# Reshaping a minibinder for a Culturomica sensor histidine kinase

The target was a sensor histidine kinase from Culturomica, possibly a single domain of it.

Target sequence: MHRSSYDIESRSTELINEFRIIYNEKKITFSLDIPPNTELLYVDPFYFDNCLRNLFDNAIKYSGNEPIITMACTQSEEKTSIIITDNGIGISRNNRKKVFRSFFRSAEAPVVKGHGIGLAFVRQIVKIHGGKLDLQSVPEKGSTFTITLPNKIVKS

Starting minibinder: MSRDERVLEQVLRAGMSDLSVDEKVDRLFAIVQENGVTDPDEQEALLKILFPELYRRLMARYAAAQ

Predicted starting complex, target first:
Amino acid sequence: MHRSSYDIESRSTELINEFRIIYNEKKITFSLDIPPNTELLYVDPFYFDNCLRNLFDNAIKYSGNEPIITMACTQSEEKTSIIITDNGIGISRNNRKKVFRSFFRSAEAPVVKGHGIGLAFVRQIVKIHGGKLDLQSVPEKGSTFTITLPNKIVKS
Amino acid sequence: MSRDERVLEQVLRAGMSDLSVDEKVDRLFAIVQENGVTDPDEQEALLKILFPELYRRLMARYAAAQ
């Protein structure tokens, strides 16, 4: 698997700049809570950029005209957690299946045209990296997407 | 695991691999054949997943040309 050093703060800052241009008519507040000296991730950078794009796009999609989107990163010796929280309407139980719907059920090619290719794509990329994707959502309280990755890569 | 999940995993693993472009294309044909992916729209979507950076750059150039 092609992996390289990945600076989550700099990559997220670039992505935020892209989203401000794309959604210039919305009043989006992005907040990064990434400690200084957060250790670099070791992931496929192009596929992981697309993971972040999809999570931010979902956060904006469910947040109306004034999204507040927070991204935090926490690290232990064993794992890194990337937590994306929005202030949206949340995802109902019925809609949770839609957000994890298979890529093939889309009429468009989401990787190229859009940021809403569904969470199946993100979940599979994270799984291939040895991690997991979790969703916590309460209607009217927003959603939290958590990527958890192991810190150790190819040690054994 | 569903066919769709299995196919998506196989294509993503190929895309993240150190295979050459030709080897990735050969791998895609094998995945498509082995899993019975006959719909051309699904085949095109898999190609875009396999080469995501190429498609991103191509769409950016088309947008600039409009």

All structures and binding outcomes here were predicted by computer, not measured.

## The loop after helix 3 and the Ile128 patch

Step 1 changed the binder's Ile49 to Gln, and predicted affinity fell. This loop isoleucine had rested against the target's Phe103 and Phe121, with its backbone hydrogen-bonded to Tyr47. The variant could not be placed reliably, so lost hydrophobic contact was only a possible explanation.

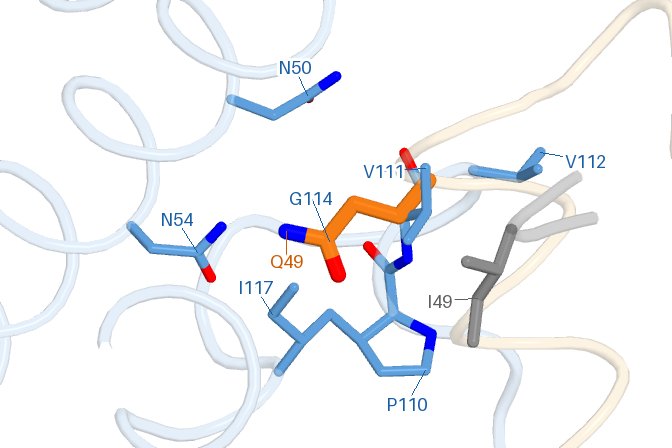
Ile49 to Gln, overlaid on the parent's pose, with the old side chain gray, the new one orange and target residues, including Asn50, Asn54 and Ile117, blue. Each close-up shows one of several predicted models, with close polar atoms joined by dashes; the text goes by what most predictions agree on, which may be fewer bonds.

Step 2 combined Glu9 to Thr, Met16 to Arg, Ala45 to Lys and Pro52 to Met. Predicted affinity fell steeply, leaving no dependable binding arrangement. Glu9, Ala45 and Pro52 had touched the target's Ile128, Phe103 and Tyr47, respectively, while Met16 lay among its Tyr47, Ile125 and Ile128. New charges may have suited these greasy surfaces poorly, but no substitution was tested separately.

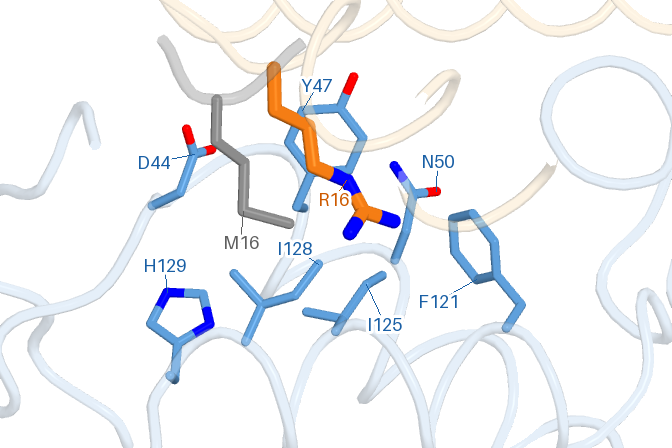
Met16 to Arg, overlaid on the parent's pose near the target's Asp44, Tyr47, Ile125 and Ile128.

Step 3 made the binder substitutions Met1 to Gln, Glu9 to Met, Arg13 to Tyr and Pro52 to Ala, and predicted affinity fell. Met1 had only grazed the target's Lys127, whereas Glu9 and Arg13 had leaned on its Ile128, and Pro52 on its Tyr47. The variant's position was too uncertain to reveal a cause.

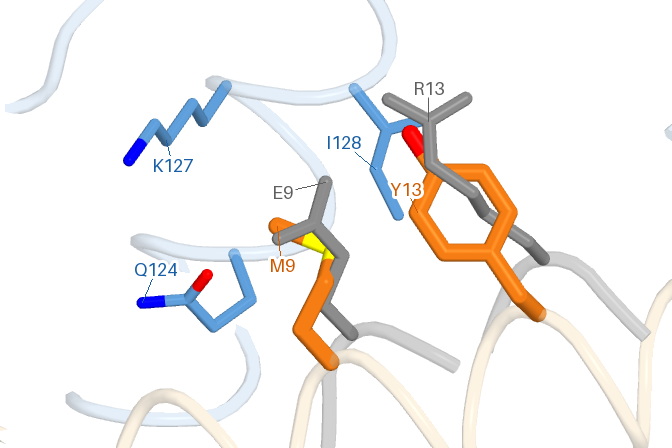
Glu9 to Met and Arg13 to Tyr beside the target's Gln124, Lys127 and Ile128.

In step 4, Phe51 to Glu brought a large rise in predicted affinity. The phenylalanine had made no consistent target contact, but the glutamate lay against the target's Phe46 and Tyr47, despite the like charge of nearby Asp44. Elsewhere, the binder's Glu9 traded Ile128 for a salt bridge to Lys127, Leu8 reached Ala120 and Ile49 reached Ile117. Its Leu12 left Ile128, and Met16 lost a backbone hydrogen bond to His2. The binder apparently settled differently as a whole, and this variant became the parent sequence.

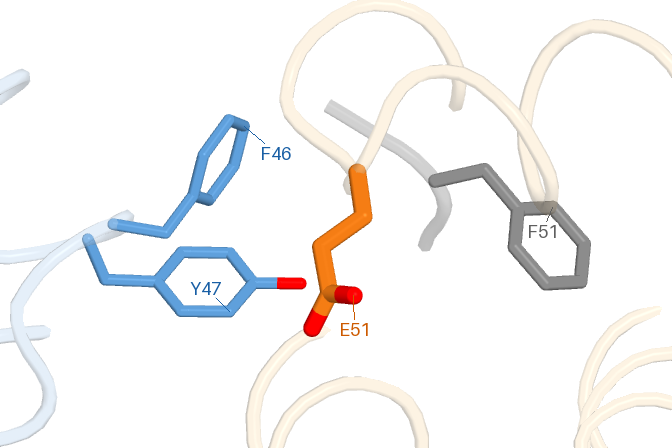
Phe51 to Glu next to the target's Phe46 and Tyr47.

## Helix 3 and its neighbors

Step 5 shortened Glu42 to Asp, and predicted affinity held steady. Both acids sat against the target's Phe104, suggesting that the extra length was unnecessary. The parent sequence was kept.

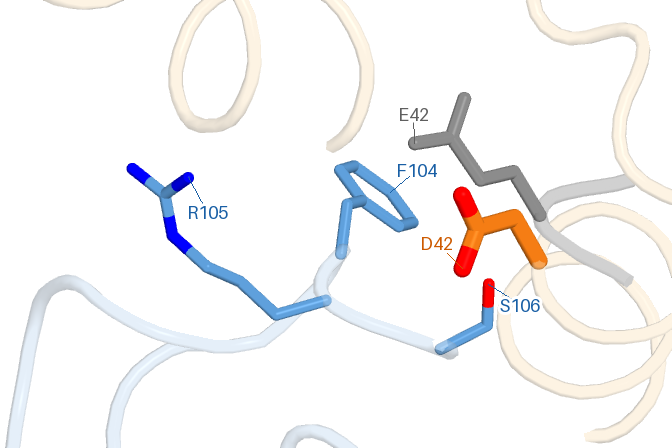
Glu42 to Asp by the target's Phe104, Arg105 and Ser106.

Predicted affinity fell sharply in step 6, which introduced Leu8 to Tyr, Ser17 to Leu, Ala45 to Val and Ile49 to Val. Leu8 had nestled against the target's Phe103, Ala120 and Gln124, and Ile49 against its Ile117 and Phe121. Ser17 had made a backbone hydrogen bond to the target's His2, while Ala45 just brushed its Ile117. Tyrosine may have crowded position 8, though no trustworthy complex emerged to check this.

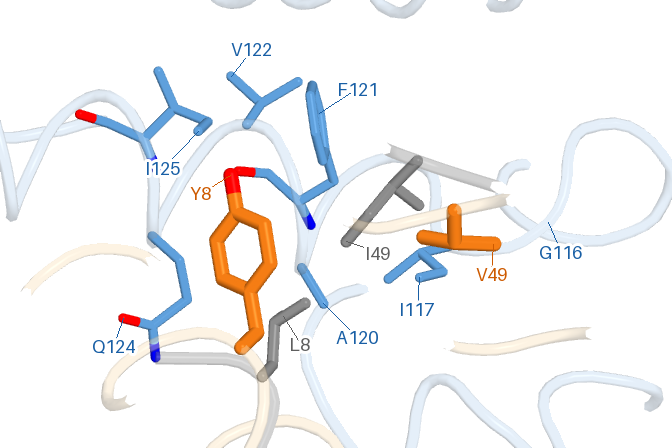
Ile49 to Val and Leu8 to Tyr, overlaid on the parent's pose near the target's Ile117, Ala120, Phe121 and Gln124.

Step 7 brought together Asp4 to Glu, Gly15 to Ala, Leu47 to Val and Ile49 to Gln, and predicted affinity rose. Gln49 gave up the target's Ile117 but kept Phe121, hydrogen-bonded to Asn54 and bonded through its backbone to Asn50. Glu4 lay against the target's Ser102 and Phe104, without the former hydrogen bond to Ser102. Binder positions 15 and 47 still made little or no contact, while Leu50 replaced Leu12 against the target's Tyr47.

All four substitutions entered the parent sequence, though none could be credited alone. Gln49 had lowered predicted affinity in step 1, so its effect probably depended on the surrounding sequence.

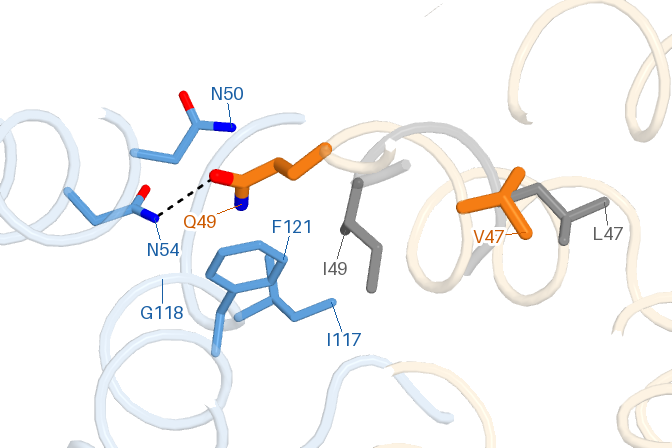
Ile49 to Gln and Leu47 to Val, with the target's Asn50, Asn54 and Phe121.

## Helix 1 and the Tyr47 surface

With Glu5 to Trp in step 8, predicted affinity fell a long way. Glu5, in helix 1, had formed a salt bridge with the target's Arg123. Tryptophan spread over the target's Phe100, Ala120, Arg123 and Gln124, but that broader contact apparently could not replace the charge pair.

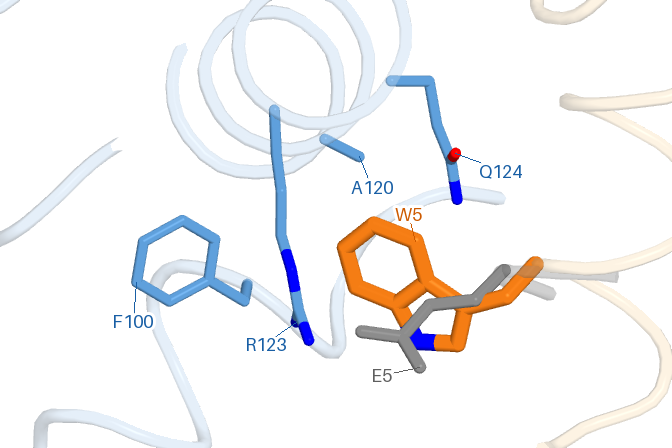
Glu5 to Trp among the target's Phe100, Ala120, Arg123 and Gln124.

Step 9 took Glu4 to Lys, Leu50 to Ser, Glu51 to Arg and Pro52 to Gly. Predicted affinity fell heavily. Arg51 gained a salt bridge to the target's Asp44 but left its Tyr47, which Ser50 only skimmed. Lys4 and Gly52 made no lasting contact, the binder shifted, and Gln49 lost its bond to the target's Asn50. The lost packing probably outweighed the new charge pair.

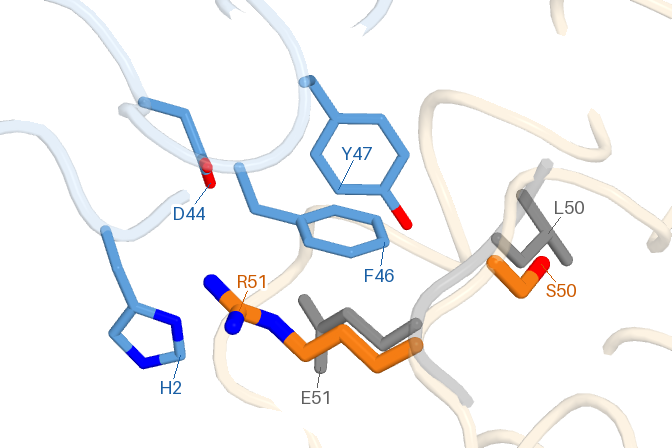
Glu51 to Arg and Leu50 to Ser near the target's Asp44, Phe46 and Tyr47.

Step 10, Met16 to Phe, produced a large fall in predicted affinity. The ring kept methionine's target partners, Met1, Asp44, Tyr47, Ile125 and Ile128, and the residue added a backbone hydrogen bond to Met1. However, the binder's Asp18 lost its bond to that same target residue, and Arg13 left Ile128. These contacts did not fully explain the drop; perhaps a rigid ring fitted less comfortably than a flexible chain.

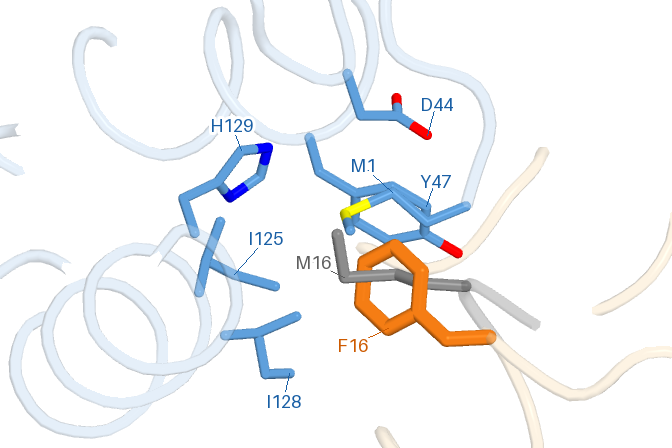
Met16 to Phe amid the target's Met1, Tyr47, Ile125 and Ile128.

Step 11 swapped Glu5 for Asp, leaving predicted affinity about level and the parent sequence in place. Aspartate preserved the salt bridge to the target's Arg123 and added hydrogen bonds to its Ser102 and Gln124. Set beside the tryptophan result, this suggested that charge mattered more than reach.

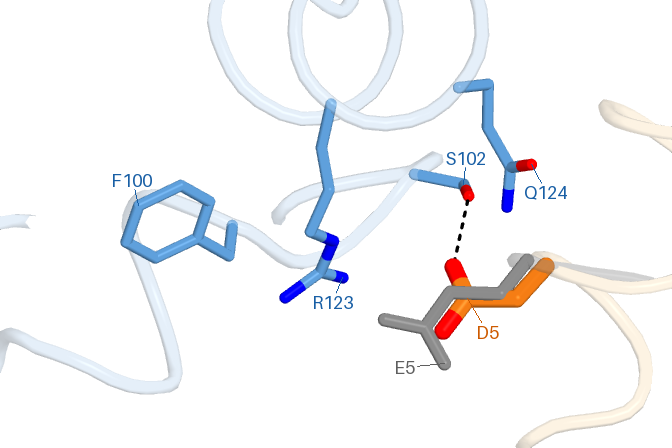
Glu5 to Asp with the target's Ser102, Arg123 and Gln124.

In step 12, Leu8 to Asn, predicted affinity fell substantially. Asparagine hydrogen-bonded to the target's Ser102, which the binder's Glu4 no longer touched, but gave up leucine's packing against Ala120 and Gln124. A polar bond seemed a poor trade for that hydrophobic fit.

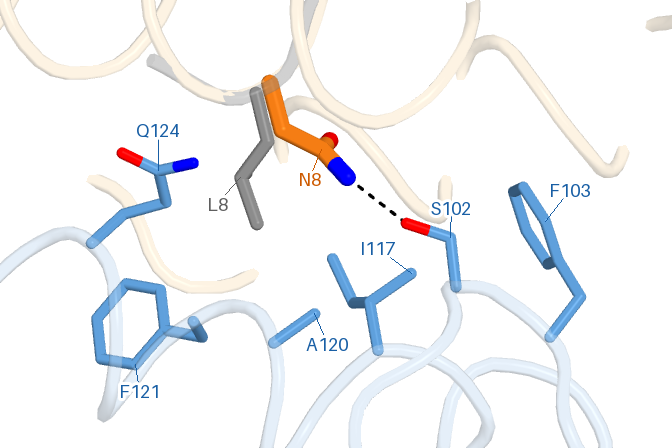
Leu8 to Asn near the target's Ser102, Ala120 and Gln124.

Step 13 returned Glu4 to Asp with essentially no change in predicted affinity, and was not adopted. The side chain moved from the target's Ser102 and Phe104 to its Phe103, while the binder's Leu8 picked up Phe121. The longer acid was therefore unlikely to explain step 7's gain.

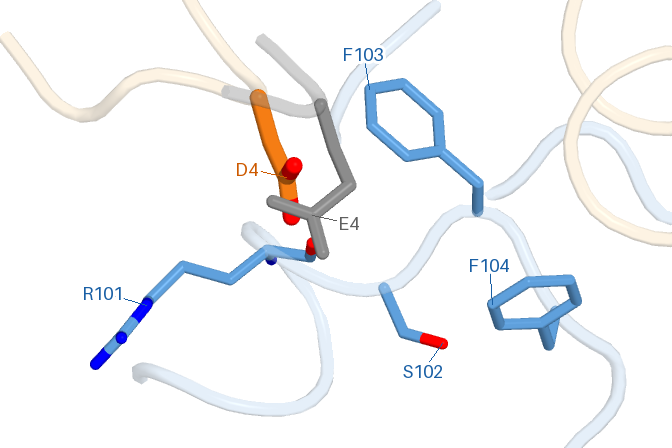
Glu4 to Asp alongside the target's Ser102, Phe103 and Phe104.

## Around the target's Phe46 and Phe121

Step 14 neutralized Glu51 to Gln, and predicted affinity stayed much the same. Glutamine kept the packing on the target's Phe46 and Tyr47 and the backbone hydrogen bond to Tyr47, while removing the like-charge pairing with Asp44. Shape and polarity thus seemed more important than negative charge. Glu51 remained in the parent sequence.

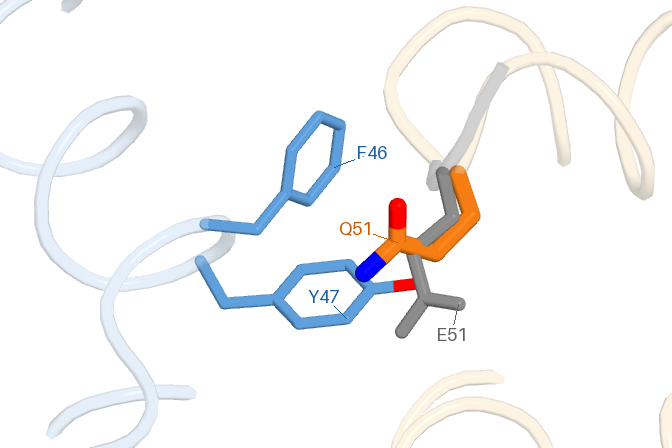
Glu51 to Gln against the target's Phe46 and Tyr47.

Step 15 combined Val7 to Ile, Gln33 to Arg, Glu42 to Asp and Gln49 to Gly. Predicted affinity hardly moved, and none was retained. Binder positions 7 and 33 stayed clear of the target, and Asp42 kept the contacts with its Phe104 and Arg105 backbone. Gly49 lost the target's Asn54 and Phe121 but still bonded to Asn50, hinting that the loop's backbone counted for more than this side chain.

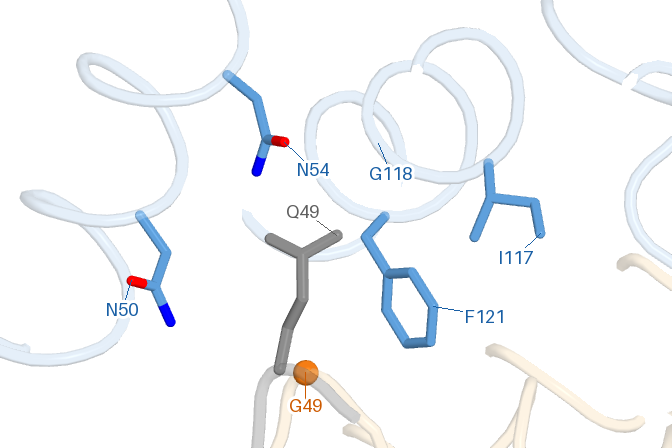
Gln49 to Gly near the target's Asn50, Asn54 and Phe121.

Trimming Leu12 to Val in step 16 left predicted affinity roughly unchanged, so the parent sequence stood. Valine still reached the target's Phe121, Gln124 and Ile125. The binder's Arg13 left Ile128, but Leu8 gained Phe121 and Glu9 gained Gln124, perhaps compensating for the smaller side chain.

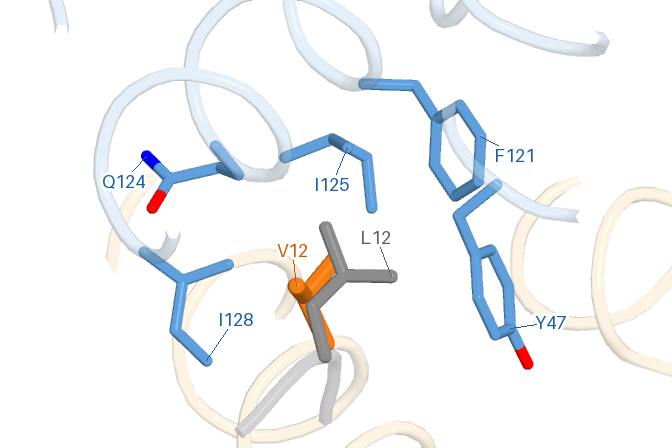
Leu12 to Val against the target's Phe121, Gln124 and Ile125.

Step 17 changed Arg3 to Ser, Glu5 to His, Val7 to Ser and Leu8 to Ile. Predicted affinity fell markedly, and the model found no convincing placement. Arg3 and Val7 had lacked stable target contacts, so the likelier causes were removing the acid opposite the target's Arg123 and reshaping the side chain against its Ala120 and Gln124.

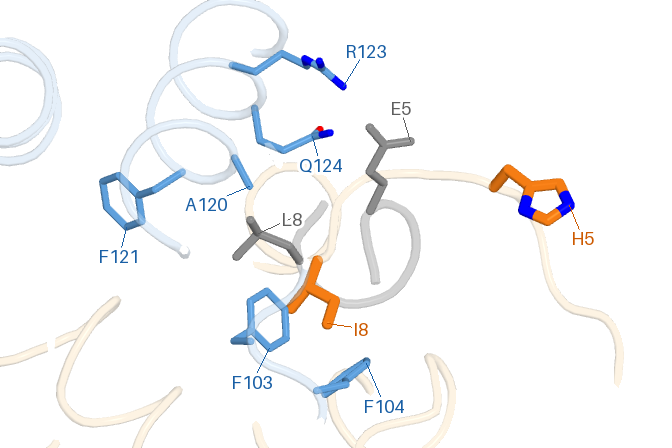
Leu8 to Ile and Glu5 to His, overlaid on the parent's pose near the target's Ala120, Arg123 and Gln124.

## The whole interface

The best design came from step 7 and carried Asp4 to Glu, Gly15 to Ala, Leu47 to Val, Ile49 to Gln and Phe51 to Glu. Its interface was modelled with confidence, and its predicted affinity was far above the starting design's.

Final sequence: MSREERVLEQVLRAAMSDLSVDEKVDRLFAIVQENGVTDPDEQEALVKQLEPELYRRLMARYAAAQ

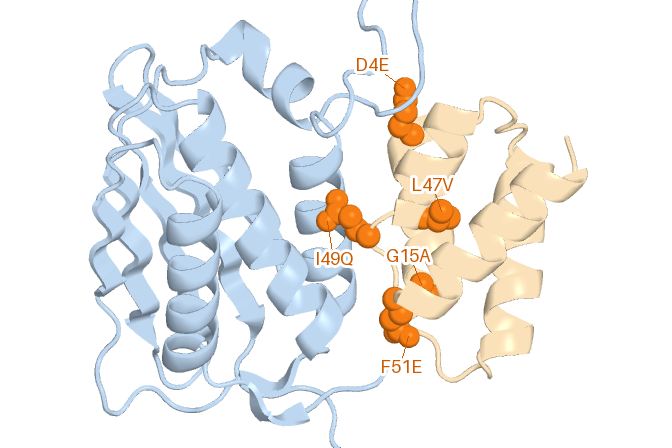
The final complex, with the target pale blue, the binder pale orange and side chains that differ from the start as orange spheres.

Along binder helix 1, the predictions favored an acid at position 5 facing the target's Arg123, leucine at 8 against its Ala120 and Gln124, leucine or valine at 12 against its Phe121 and Ile125, and methionine at 16 among its Tyr47, Ile125 and Ile128. Either acid served at binder positions 4 and 42, near the target's Phe103 and Phe104.

In the binder's loop, they favored glutamate or glutamine at 51 against the target's Phe46 and Tyr47, flanked by Leu50 and Pro52, although those neighbors were never varied alone. Position 49 tolerated glutamine or glycine once the loop's backbone engaged the target's Asn50.

The predictions argued against bulky rings at binder positions 5 and 16, a small polar residue at 8, and the original phenylalanine at 51. They also gave little reason to pursue a new hydrogen bond or salt bridge at the expense of existing packing.